Engineer: The target is a Hedgehog/Intein (Hint) domain-containing protein from Rhodobacterales, possibly just one domain of it: MHPAGRNIVATGLVPGAIVLTLDGEMPVEFLGPGDRVISRDAGMVELRRVSVAPVRCEMIEICGGALGHTRPERNVILPADQKLLLRDWRAQALYGKPQALATLRDLVDGEFVRHVGHRDTRLISLGFDGNHILYVDGLELAFERPEQLRKAA

The starting design is a helical minibinder of 94 residues: DEERERLEENLRRALPLIARLSEAIRRRIRSRLEAAPQNDEEERLVAYILALLDAGHDGEGGERVLREIVDDPSMRPYVASIASVVAILARALQ

Backbone model:
Amino acid sequence: MHPAGRNIVATGLVPGAIVLTLDGEMPVEFLGPGDRVISRDAGMVELRRVSVAPVRCEMIEICGGALGHTRPERNVILPADQKLLLRDWRAQALYGKPQALATLRDLVDGEFVRHVGHRDTRLISLGFDGNHILYVDGLELAFERPEQLRKAA
Amino acid sequence: DEERERLEENLRRALPLIARLSEAIRRRIRSRLEAAPQNDEEERLVAYILALLDAGHDGEGGERVLREIVDDPSMRPYVASIASVVAILARALQ
């Protein structure tokens, strides 16, 4: 869910985030168009665009292990509007579904998943021909076509 | 250890939230949790959460269940998740 009044949705990865690709785990800043990444929903998918933008947005830190099954594998920081897939007991408990695409802001508990404030940051957005769920630092993160591109298409 | 003490304190902070829940909200949370497990390990995990929910209105009972959760080696990887979900549900369903 997007906050009312925003001009853009702030999602994406900070440099150093580790993405699972056909060639192994790679820092996101090393990816480019044509690279083959591993998606949960479609297997191998081809990266079409990489966008890098300075943004100021609310950031959330997730302590290693806070999302169960030792996930994430280390502490990670993500924008609050980033969506991730829950596939365990928490999906049913929080959303009434066996799997749910959760917005990270809704998972804040104040201790293990917590706001770390608005920050000026570089966000790296990965673009595909469709919506895909990628593996990033052991998390299953959704990468959706930008709303502006969907409307123009 | 310090991480264990942090997890224990965070879970303890959820006890007053549980104690203040209305019976209607408590039933809704229970229903969500009873349907949640997807395997035997999660059934044990949820059983602990349900015990905490049932005992949390009683200070001594809530502390006893909290200690059982924290002291169970098989639950150590999940203590952060328990505290997190309890806090989220307590806030969201009120």
């Amino acid at each position: 869910m997007h906050p009312a009044g925003r001009n853009i949705v702030a999602t994406g990865l900070v440099p150093g985030a580790i993405v699972l690709t056909l060639d192994g785990e790679m820092p996101v800043e090393f990816l480019g168009p044509g690279d083959r990444v591993i998606s949960r929903d479609a297997g191998m998918v081809e990266l079409r665009r990489v966008s890098v933008a300075p943004v100021r947005c609310e950031m959330i830190e997730i302590c290693g292990g806070a999302l169960g099954h030792t996930r994430p594998e280390r502490n990670v920081i993500l924008p609050a509007d980033q969506k991730l897939l829950l596939r365990d007991w928490r999906a049913q408990a929080l959303y009434g579904k066996p799997q749910a695409l959760a917005t990270l802001r809704d998972l804040v508990d104040g201790e293990f998943v917590r706001h770390v404030g608005h920050r000026d940051t570089r966000l790296i957005s990965l673009g595909f021909d469709g919506n895909h769920i990628l593996y990033v630092d052991g998390l299953e993160l959704a990468f959706e076509r930008p709303e502006q591109l969907r409307k123009a298409a | 250890d310090e991480e264990r003490e942090r997890l224990e304190e965070n879970l303890r902070r959820a006890l007053p939230l549980i104690a203040r829940l209305s019976e209607a909200i408590r039933r809704r949370i229970r229903s969500r949790l009873e349907a949640a497990p997807q395997n035997d390990e999660e059934e044990r995990l949820v059983a602990y959460i349900l015990a905490l929910l049932d005992a949390g209105h009683d200070g001594e009972g809530g502390e006893r269940v909290l200690r059982e959760i924290v002291d169970d080696p098989s639950m150590r990887p999940y203590v952060a998740s328990i505290a997190s979900v309890v806090a989220i549900l307590a806030r969201a369903l009120q």

How does it sit?

Analyst: Binder helix 5 lies across the target's Ala66, Leu94, Leu107, Asp109 and Phe112. Helices 2 and 3 gather around target Trp89, while helix 1 reaches target Glu111 and Phe112. All structures and binding effects here are predicted by computation, not observed in experiments.

Engineer: What happens when the binder takes Leu45 to Ile, Ser84 to His and Ile88 to His?

Analyst: The mutant ranks higher and becomes the running best. His84 keeps serine's hydrogen bond to target Asp109 and also reaches Leu107, Phe112 and Val113. Ile45 still meets target Trp89, and His88 still meets Leu94 and Leu107. A ring that both fills space and hydrogen-bonds plausibly suits position 84, though the mutations aren't separated.

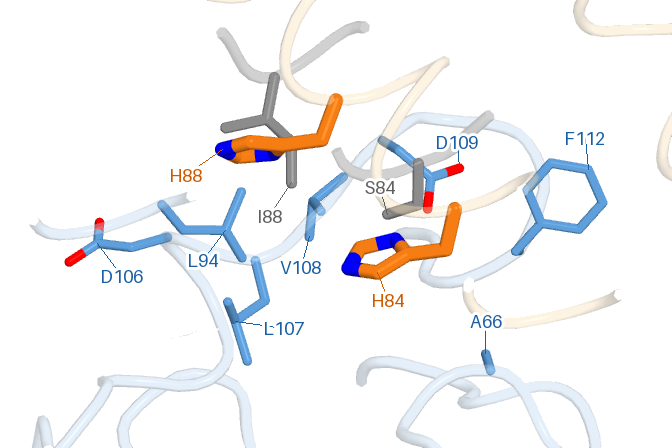
Ser84 to His and Ile88 to His near target Leu94, Leu107, Asp109 and Phe112, with old side chains gray, new ones orange and target residues blue. The close-ups each come from a single predicted structure, whose polar contacts are dashed; only those that persist from model to model count as bonds in the text.

Engineer: And His84 to Val, His88 to Arg and Leu89 to Phe?

Analyst: Computed binding goes down sharply. The mutant has no reliable placement on the target, so its contacts can't be read. Valine's side chain cannot hydrogen-bond to target Asp109, but any of the three mutations could contribute.

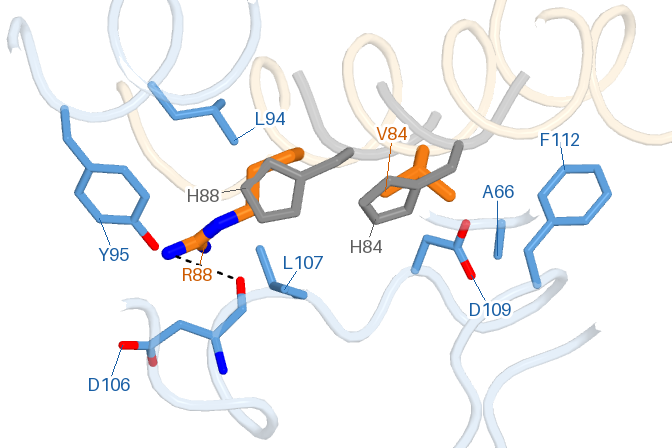
His84 to Val and His88 to Arg near target Leu94, Asp106, Leu107 and Asp109.

Engineer: How about Arg13 to Glu, Glu42 to Gly and Arg91 to His?

Analyst: The predicted effect is negative. Arg13's salt bridge with target Glu111 gives way to two neighboring negative charges. Gly42 loses the hydrogen bond to target Trp89's backbone, and His91 loses the one to Asp109's backbone. Each is a plausible cost.

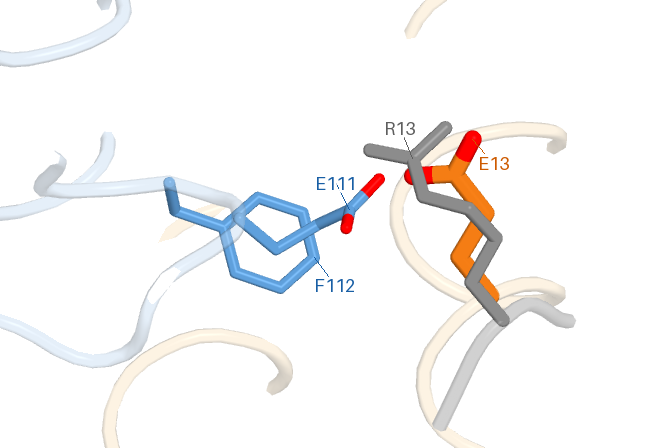
Arg13 to Glu beside target Glu111 and Phe112.

Engineer: What do Ile25 to Thr and Tyr78 to Lys do?

Analyst: They are expected to enhance affinity greatly, and both enter the running best. Neither new side chain holds a lasting target contact. Tyr78's contact with target His69 disappears, while binder Ala80 and Ser81 settle against target Ala66. Helix 5 may seat better, but the contacts don't explain so large a gain.

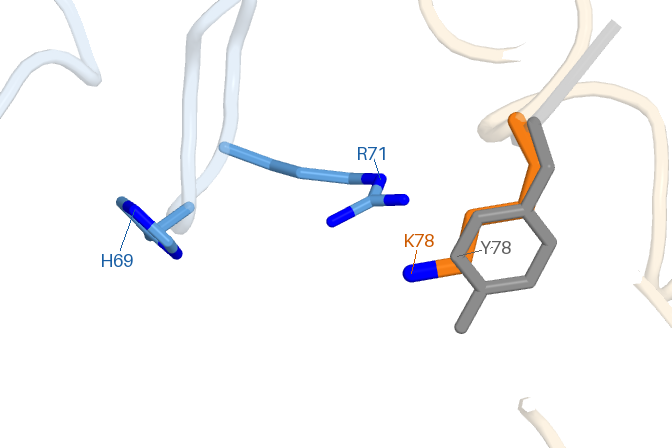
Tyr78 to Lys near target His69 and Arg71.

Engineer: Suppose we make Ile49 to Leu and His88 to Arg.

Analyst: Computed binding is essentially unchanged, so the running best stays. Leu49 meets target Trp89 as isoleucine does. Arg88 preserves histidine's contacts with target Leu94, Leu107 and the Asp106 backbone, and adds a salt bridge to Asp106 without a net benefit.

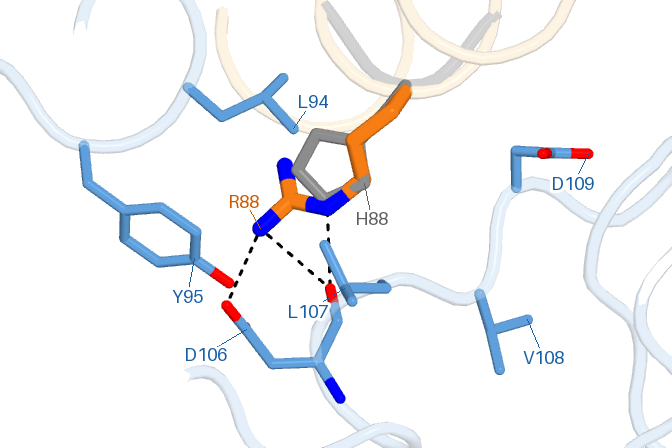
His88 to Arg near target Leu94, Asp106 and Leu107.

Engineer: What about Lys78 to Arg with Leu89 to Phe?

Analyst: That mutant ranks lower. Arg78 gains a hydrogen bond to target His69's backbone, and Phe89 touches target Ala93 as well as Leu94. The added contacts don't account for the decline, and neither mutation can be singled out.

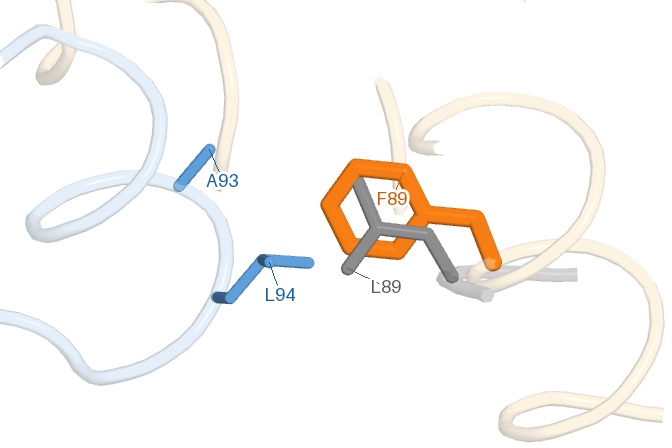
Leu89 to Phe beside target Ala93 and Leu94.

Engineer: How do Asn10 to His, His84 to Ala and His88 to Ile fare?

Analyst: The predicted effect is strongly negative. His10 retains contact with target Phe112. Ala84, however, only grazes the site histidine fills and loses the hydrogen bond to target Asp109. Ile88 keeps the leucine contacts but cannot bond to target Asp106's backbone. The helix 5 losses are the likelier cause.

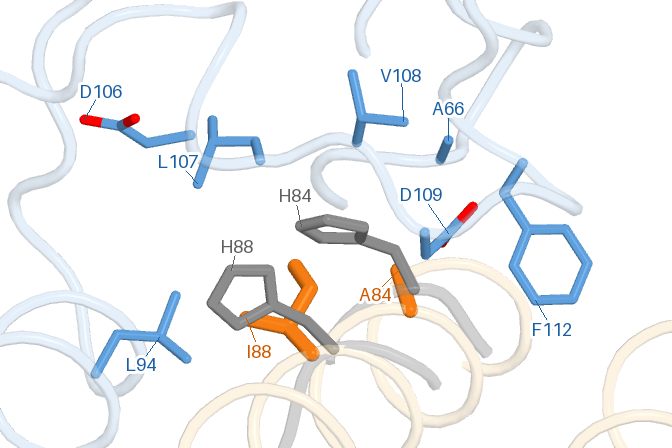
His84 to Ala and His88 to Ile near target Ala66, Asp106, Leu107 and Asp109.

Engineer: And Ile82 to Tyr alone?

Analyst: It is expected to reduce affinity severely. Ile82 only brushes target Trp89, yet with tyrosine no dependable binding arrangement emerges. The bulky ring may crowd the interface or disturb the binder's own packing.

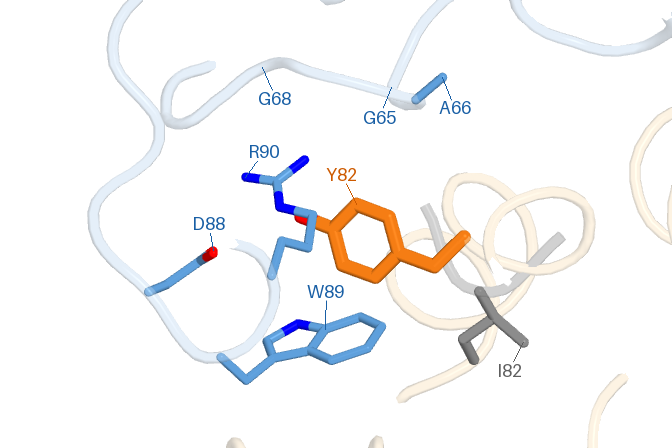
Ile82 to Tyr, overlaid on the earlier design's pose, near target Ala66, Trp89 and Arg90.

Engineer: What comes of Gln38 to Glu and Ala80 to Val?

Analyst: Computed binding goes down. Gln38 rests against target Asp88 and hydrogen-bonds to Pro98's backbone. Glutamate loses both, perhaps because it has no amide hydrogen to donate and shares Asp88's charge. Val80 keeps alanine's contacts with target Gly65 and Ala66, though its extra bulk could also matter.

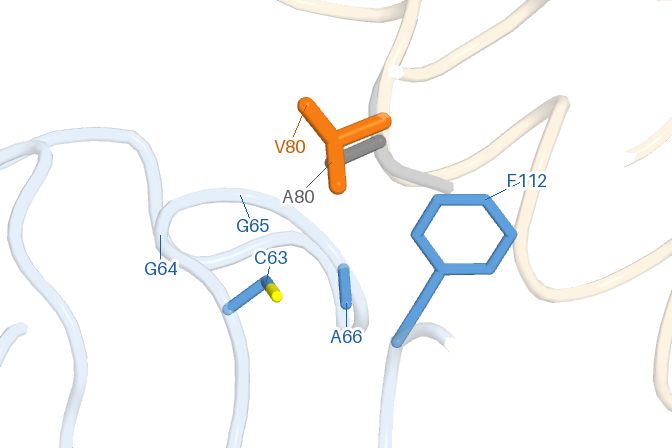
Ala80 to Val near target Gly65, Ala66 and Phe112.

Engineer: How does Ala35 to Val with His84 to Leu compare?

Analyst: It ranks far lower. Val35 leans more firmly on target Gln92, but Leu84 keeps only Leu107 from histidine's broad site and loses the Asp109 hydrogen bond. The binder shifts, breaking Arg13's salt bridge with target Glu111 as Arg6 forms one. Hydrophobic bulk seems a poor substitute for histidine, although Val35 may contribute.

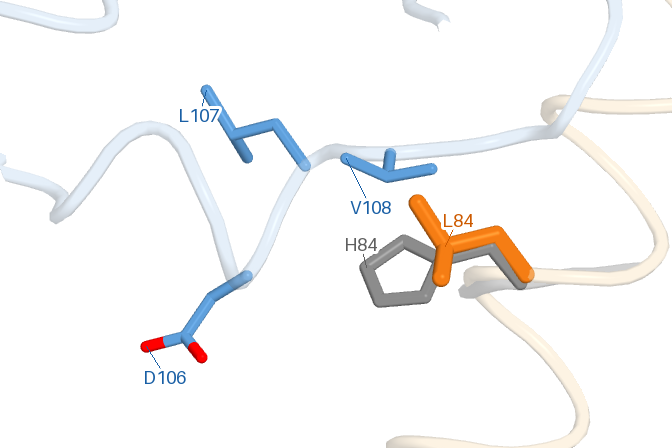
His84 to Leu, with the old binder overlaid on the new pose, near target Asp106, Leu107 and Val108.

Engineer: What does His57 to Arg do?

Analyst: The predicted effect is positive, and it joins the running best. Neither residue at this helix 3 position makes a persistent target contact, so the interface offers no explanation. An effect on the binder's own fold or charge is possible.

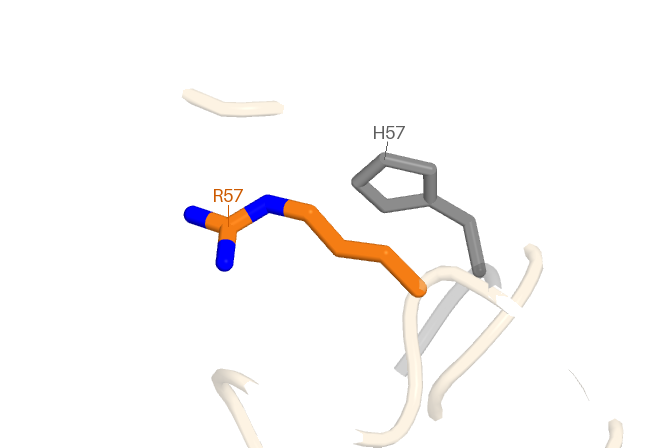
His57 to Arg, with no target residue near enough to draw.

Engineer: And Glu42 to Asp?

Analyst: Computed binding goes down steeply. Asp42 still touches target Trp89 but loses the hydrogen bond to its backbone and the contact with Asp88. The charge is the same and the side chain is one carbon shorter, which suggests that reach matters.

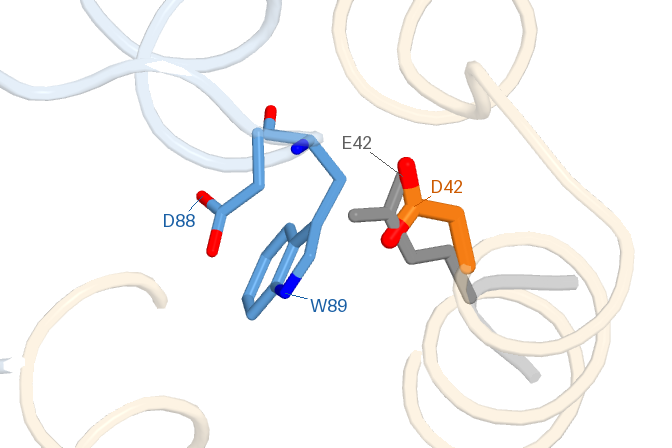
Glu42 to Asp beside target Asp88 and Trp89.

Engineer: What about Asn10 to Arg with Ile49 to Ala?

Analyst: This pair is expected to enhance affinity, and both are carried forward. Asn10 only skims target Cys63 and Phe112. Arg10 lies against Phe112, forms a salt bridge with Glu61 and hydrogen-bonds to Glu111's backbone, despite target Arg114's positive charge nearby. Ala49 lets go of target Trp89, while binder Val46 now meets it. Either mutation could be helping.

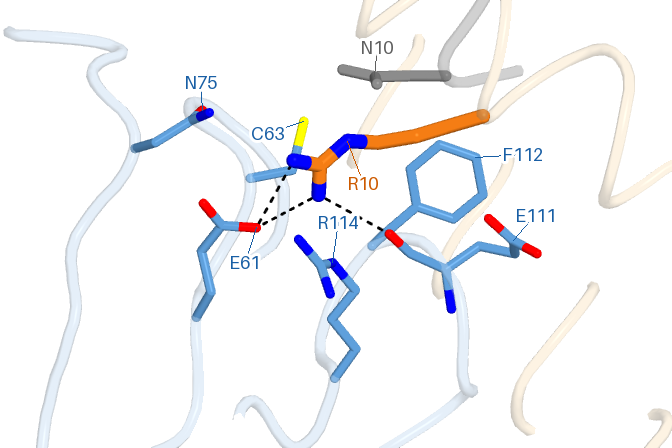
Asn10 to Arg, with the old binder overlaid on the new pose, near target Glu61, Glu111, Phe112 and Arg114.

Engineer: How do Arg13 to Tyr and Pro77 to Arg turn out?

Analyst: The mutant ranks much lower. Tyr13 hydrogen-bonds to target Asp109's backbone, and Arg77 gains a salt bridge with target Glu73. However, the bridges from binder Arg13 to Glu111 and from Arg10 to Glu61 both vanish. Those losses may outweigh the gains, and replacing proline could also alter helix 5.

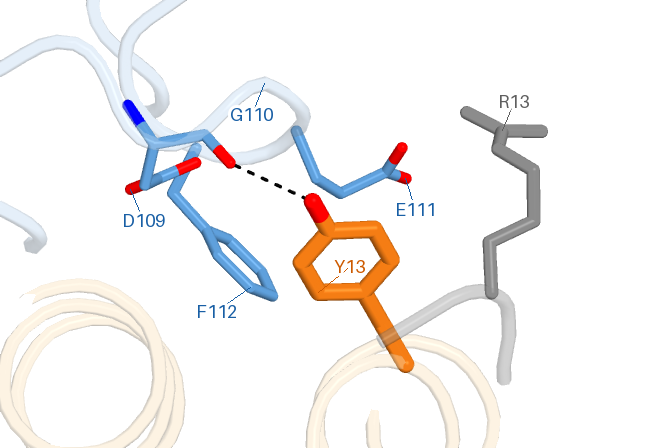
Arg13 to Tyr near target Asp109, Glu111 and Phe112.

Engineer: And Glu42 to Gln?

Analyst: It is expected to reduce affinity. Gln42 keeps the hydrogen bond to target Trp89's backbone and removes the like-charge pairing with Asp88, but binder Gln38 loses its hold on target Asp88 and Pro98. Since glutamine costs less than aspartate, length appears important, and glutamate may also help position the Gln38 loop.

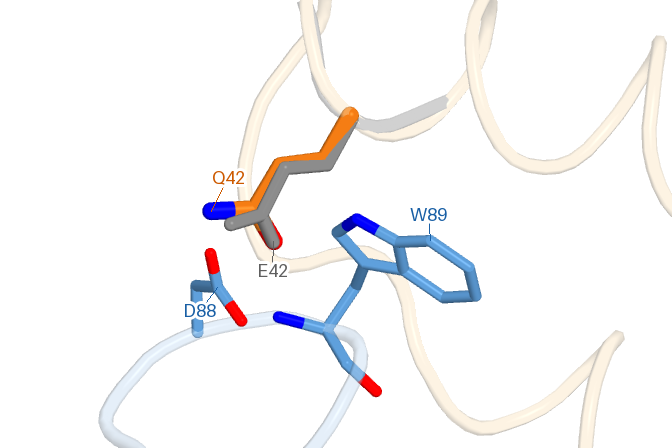
Glu42 to Gln beside target Asp88 and Trp89.

Engineer: Which design is best overall, and what does this target want?

Analyst: The best carries Asn10 to Arg, Ile25 to Thr, Leu45 to Ile, Ile49 to Ala, His57 to Arg, Tyr78 to Lys, Ser84 to His and Ile88 to His. It ranks far higher than the start, with a confidently predicted interface: DEERERLEERLRRALPLIARLSEATRRRIRSRLEAAPQNDEEERIVAYALALLDAGRDGEGGERVLREIVDDPSMRPKVASIAHVVAHLARALQ

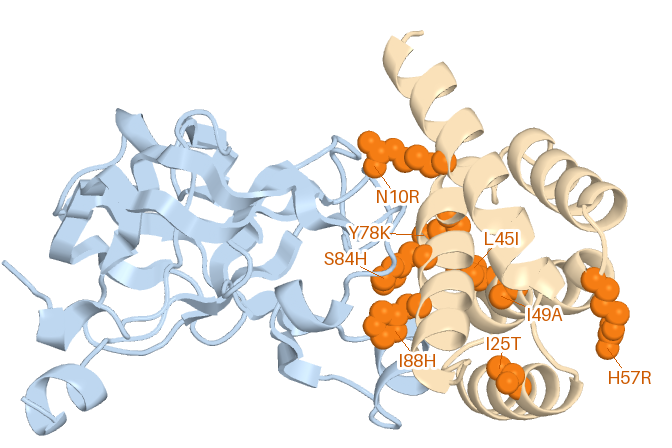
The final complex, with the target pale blue, the binder pale orange and side chains that differ from the start as orange spheres.

On helix 5, the predictions favor histidine at binder position 84, filling the site around target Ala66, Leu107 and Val113 while bonding to Asp109. Position 88 suits histidine or perhaps arginine, both of which cover target Leu94 and Leu107 and bond to Asp106's backbone. On helix 1, they favor arginines at 10 and 13, facing target Glu61 and Glu111. Around target Trp89, they favor aliphatic residues at binder 45, 46 and 85, glutamate at 42 and glutamine at 38. Thr25, Lys78 and Arg57 belong to the favored design without steady target contacts.

The predictions argue against tyrosine at 82 and against shortening or neutralizing Glu42. Less directly, because other mutations come along, they disfavor alanine, valine or leucine at 84, replacing Arg13, and phenylalanine at binder 89.